Biochemist: A lone tryptophan sits among the helices and charged side chains of this site on an Arm DNA-binding domain-containing protein. Our binder is an antibody Fv.

The target sequence is MIELSNRPTRAKRIVVVQLKDKKPEPFRTCPEIYLKYDKEKIGICLNALWNALAKDGCYENKKCKISYQNIEQLKTLVWE

The starting binder is VH: QVQLQQSDAELVKPGASVKISCKASGYSDTDFSIHWAKQKPEQGLEWIGYIDLEDGDTKYNEKFKGKATLTADKSSSTAYMQLNSLTSEDSAVYFCKREGVDHWGQGTTLTVSS VL: DIQMTQSPASLSVSVGETVTITCRASENIHGFLAWYQQKQGKSPQLLVYAADYLLDGVPSRFSGSGSGTQYSLKINSLQSEDFGSYYCQHQYDSPYTFGGGTRLEIK

Structural biologist: Every structure and outcome here is a computed view of the interface, not a laboratory measurement. Numbering is sequential along each chain. H: and L: mark the heavy and light chains, and unprefixed residues are the target's. The parent is the best design so far.

Biochemist: H:D29 forms a salt bridge with K22, H:D52 grazes K41, and L:Y96 hydrogen-bonds to E40. Does H:D29E + H:D52N + L:Y96V improve, impair or maintain binding?

Structural biologist: It is predicted to impair binding severely. No reliable pose emerges. Valine cannot supply tyrosine's hydroxyl bond, but any of these replacements could be responsible.

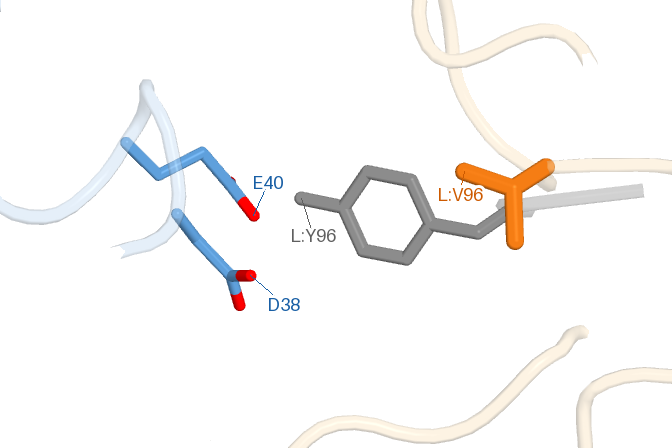
L:Y96V near D38 and E40, laid onto the parent's pose, with the old side chain gray, the new orange and target residues blue. The close-ups each come from a single predicted structure, whose polar contacts are dashed; the description keeps to bonds found in a majority of the models.

Biochemist: Framework residue L:Y49 rests against P31, E32 and L35. What happens with L:Y49N?

Structural biologist: Predicted binding deteriorates sharply, and the binder's placement becomes uncertain. Small, polar asparagine presumably cannot cover that largely nonpolar helix surface as a ring does.

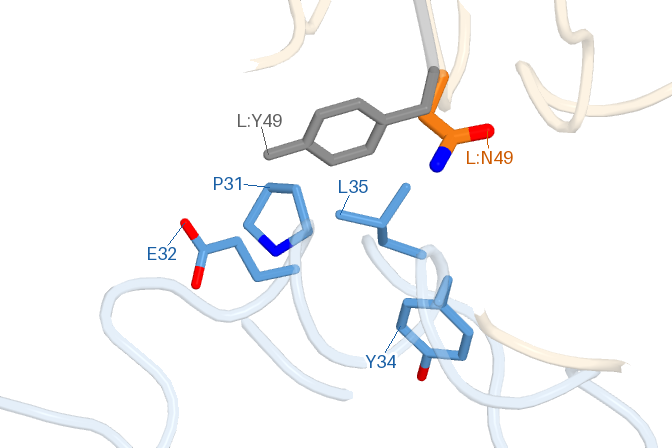
L:Y49N laid onto the parent's pose, near P31, E32, Y34 and L35.

Biochemist: H:R98, in CDR-H3, lies against K36 despite their like charges and hydrogen-bonds to its backbone. Does H:R98Q strengthen or weaken the complex?

Structural biologist: It greatly weakens the modelled complex, leaving no trustworthy pose. Arginine's reach to that backbone may matter more than the repulsion.

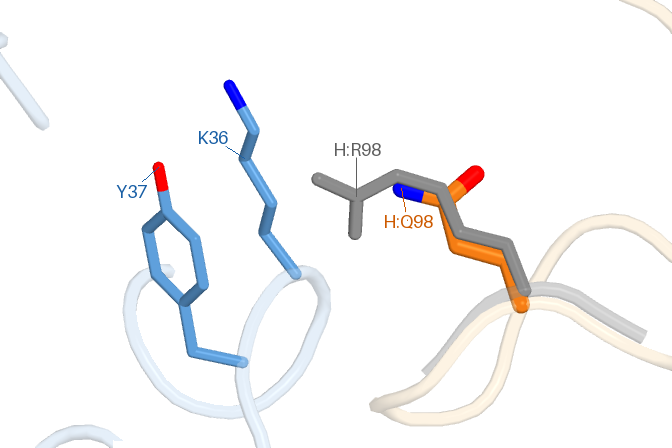
H:R98Q beside K36 and Y37.

Biochemist: In CDR-L3, L:Y92 packs against K39 and C45. What is your estimate for L:Y92Q?

Structural biologist: It likely improves binding, by the prediction, and becomes the parent. The packing gives way to a backbone hydrogen bond with K39. Perhaps the slimmer side chain lets the loop settle in this setting.

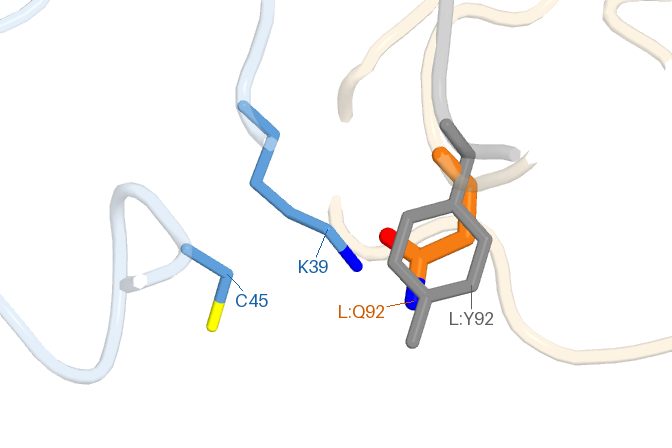
L:Y92Q beside K39 and C45.

Biochemist: Back to H:R98 and its bond to the K36 backbone. What happens with H:R98I?

Structural biologist: Computed binding falls steeply, with no dependable pose. Neither a neutral polar nor a hydrophobic side chain substitutes, suggesting a need for arginine's length and hydrogen-bond donors.

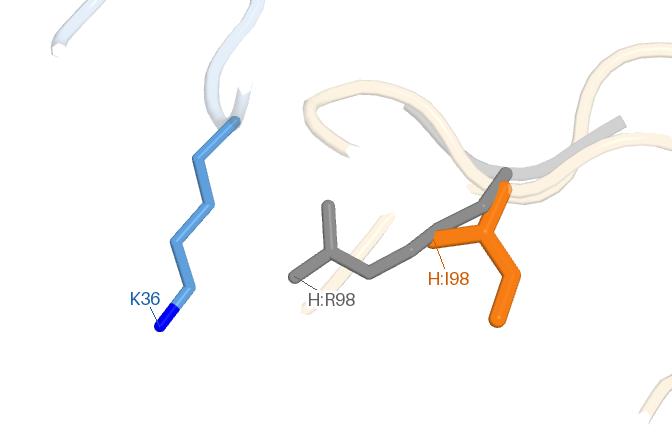
H:R98I laid onto the parent's pose, beside K36.

Biochemist: H:D102, in CDR-H3, only brushes L35. Is the complex stronger or weaker with H:D102L?

Structural biologist: Stronger, in the prediction, so this is the new parent. Leucine also just brushes L35, so contacts explain little. Removing a charge beside a hydrophobic residue may help.

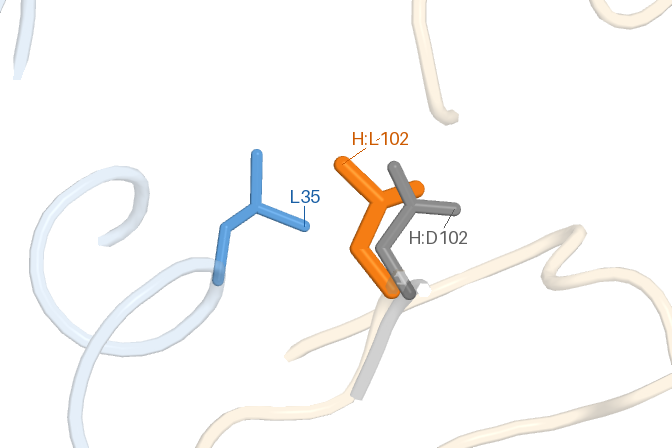
H:D102L beside L35.

Biochemist: H:D31, in CDR-H1, makes salt bridges to K22 and K41 and a backbone hydrogen bond to K41. How should H:D31S fare?

Structural biologist: It likely maintains predicted binding, and the parent stays. Serine merely skims K22, Y37 and K41, but new salt bridges from H:E54 to K22 and H:K59 to E40 may compensate.

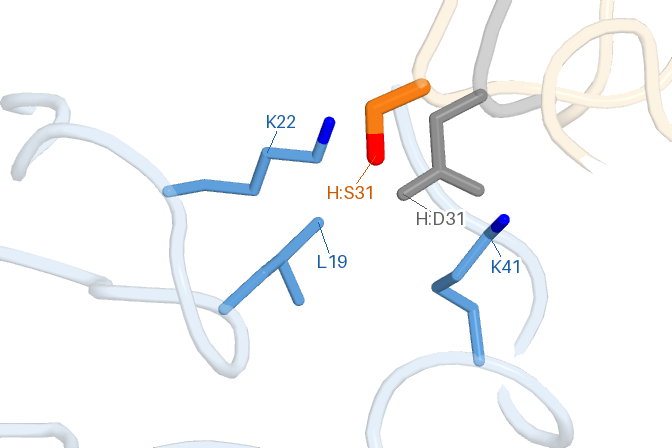
H:D31S near L19, K22 and K41.

Biochemist: In CDR-L2, L:Y53 leans on P31 and W50, and L:D56 pairs with R28. What happens with L:Y53W + L:D56S?

Structural biologist: Modelled binding deteriorates. The new tryptophan packs on T29 and P31, leaving W50, while serine finds no lasting partner. The lost salt bridge is a plausible cause, though the larger ring could contribute.

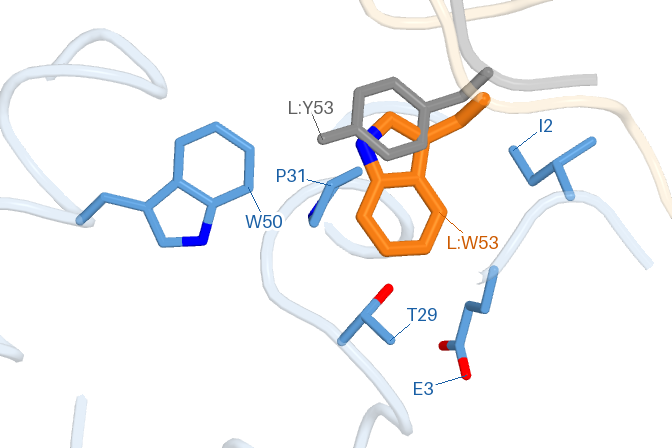
L:Y53W near T29, P31 and W50.

Biochemist: Nearby, L:L55 packs against L35. Does L:L55I strengthen or weaken the complex?

Structural biologist: The prediction says it weakens it. Isoleucine still meets L35, so the contact pattern offers no explanation. Branching closer to the backbone may fit less well.

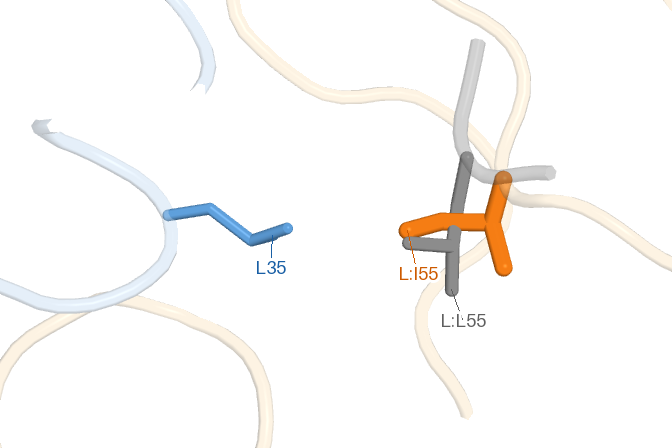
L:L55I beside L35.

Biochemist: H:Y50, in CDR-H2, rests on E40, and L:F32, in CDR-L1, on Y34, K39 and C45. Your estimate for H:Y50R + L:F32S?

Structural biologist: Improved binding is expected, and both replacements carry forward. Arginine and H:K59 form salt bridges with E40, although H:D57 now approaches that like charge. Serine makes no stable contact, while L:H30 gains a backbone hydrogen bond to N47. The H:D52 bridge to K41 and the L:Y96 bond to E40 disappear. Charge pairing or extra room could explain the gain, so neither replacement gets sole credit.

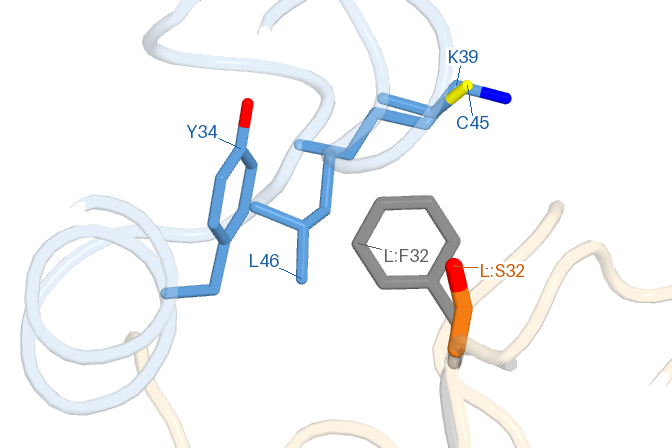
L:F32S near Y34, K39, C45 and L46.

Biochemist: L:Q92 has its backbone hydrogen bond to K39. What happens on reverting it with L:Q92Y?

Structural biologist: Binding probably stays level in the prediction, so glutamine remains. Tyrosine keeps the bond and packs on K39 and C45, while H:D29 loses its bridge to K22. That bond evidently does not require glutamine, whose earlier advantage seems to depend on its surroundings.

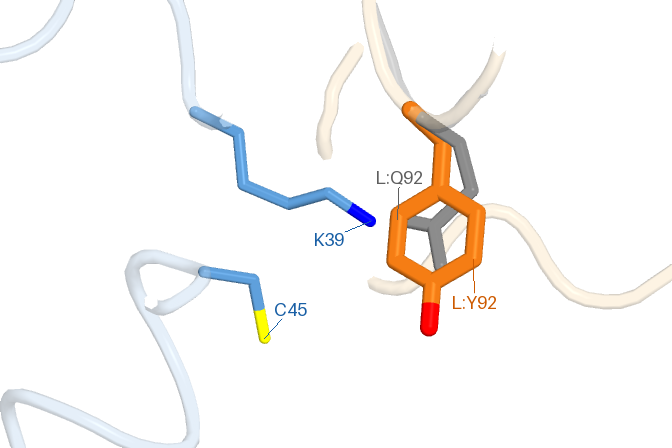
L:Q92Y beside K39 and C45.

Biochemist: H:H35 hydrogen-bonds to D38, as does the backbone of H:G100. Does H:H35A + H:G100A strengthen or weaken things?

Structural biologist: It weakens the computed complex. H:A35 loses touch with the target, while H:A100 bonds to the K36 backbone and packs on Y37 and D38. CDR-H1 contacts shift too: H:D29 trades K22 for K36, and H:D31 lets go of K41. Losing the hydrogen bonds to D38 probably hurts, but the replacements cannot be separated.

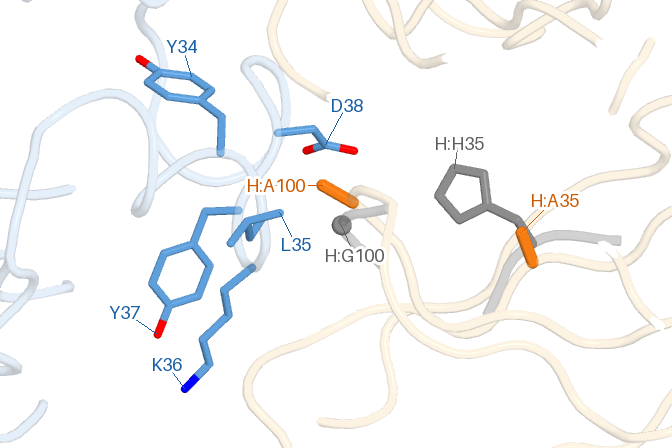
H:G100A and H:H35A near L35, K36, Y37 and D38.

Biochemist: L:Y53 still lies on P31 and W50. Would L:Y53D improve, impair or maintain binding?

Structural biologist: It is expected to maintain it, leaving the parent unchanged. Aspartate keeps only P31, so packing on W50 appears dispensable. That points toward L:D56S or tryptophan's bulk in the earlier pair.

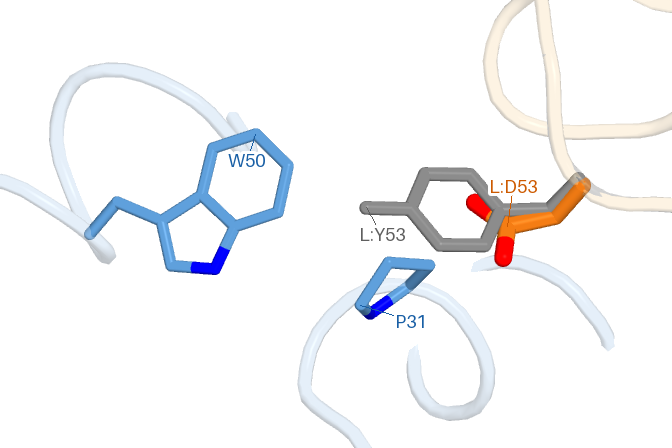
L:Y53D near P31 and W50.

Biochemist: H:D29 pairs with K22, while H:G100 and L:H30 make backbone hydrogen bonds to D38 and N47, respectively. What happens with H:D29W + H:G100R + L:H30Y?

Structural biologist: Predicted binding deteriorates badly. Tryptophan finds no steady partner, arginine grazes L35, and tyrosine packs on N47. H:R50 switches from E40 to D38, and H:D31 loses its bridge to K41. An arginine where glycine fitted may force this rearrangement, though the other replacements could share the blame.

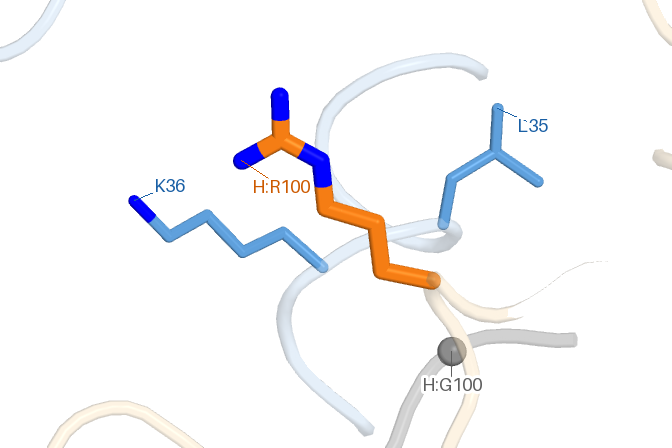
H:G100R near L35 and K36, with the parent laid onto the new pose.

Biochemist: H:R50 pairs with E40, H:V101 packs on L35 and bonds to it backbone to backbone, and L:Q91 just reaches K39. Does H:R50Y + H:V101L + L:Q91Y strengthen or weaken the complex?

Structural biologist: It strengthens the predicted complex and becomes the parent. H:L101 keeps its hold on L35 and extends to Y34, where L:Y91 also packs. H:Y50 rests on E40, which loses its bridges to H:R50 and H:K59. H:L102 now packs on L35, and H:D52 regains K41. Fuller coverage of Y34 and L35 is the likely benefit, though no replacement is isolated.

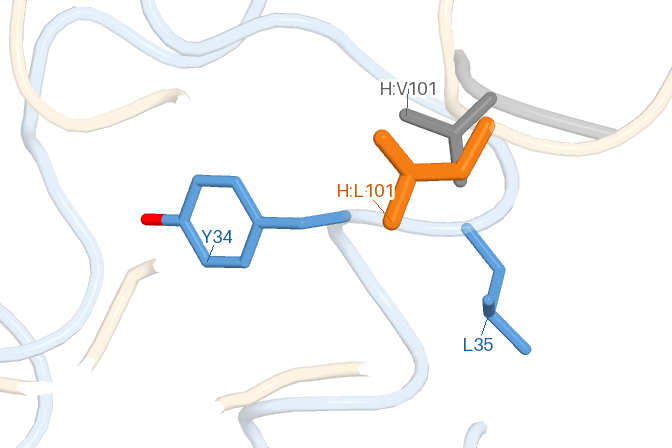
H:V101L beside Y34 and L35.

Biochemist: Which design is best overall?

Structural biologist: That last one, which carries H:V101L + H:D102L + L:F32S + L:Q91Y + L:Y92Q relative to the start. Its interface is confidently modelled, and its predicted binding is far better.

Its sequence is VH: QVQLQQSDAELVKPGASVKISCKASGYSDTDFSIHWAKQKPEQGLEWIGYIDLEDGDTKYNEKFKGKATLTADKSSSTAYMQLNSLTSEDSAVYFCKREGLLHWGQGTTLTVSS VL: DIQMTQSPASLSVSVGETVTITCRASENIHGSLAWYQQKQGKSPQLLVYAADYLLDGVPSRFSGSGSGTQYSLKINSLQSEDFGSYYCQHYQDSPYTFGGGTRLEIK

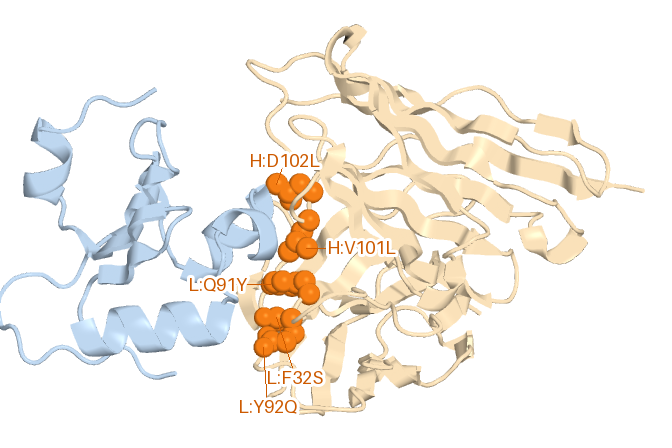
The final complex, with the target pale blue, the binder pale orange and side chains that differ from the start as orange spheres.

Biochemist: So what does this target want from a binder?

Structural biologist: The predictions favor nonpolar cover over P31, Y34 and L35: an aromatic ring at L:Y49, leucines at L:L55 and H:L102 and, on evidence from a combined change, H:L101 and L:Y91. They favor H:R98 reaching the K36 backbone, and probably H:H35 and the small H:G100 bonding to D38.

Around that core, the best model sets acidic side chains against K22, R28, K39 and K41, and the L:Y96 hydroxyl against E40. H:D31, L:Y53 and L:Q92 tolerate some change. The predictions argue against replacing H:R98, shrinking L:Y49 to a polar residue, putting isoleucine at L:L55 or leaving an acid at H:102, and, less certainly, against enlarging H:G100 or giving up the salt bridge to R28.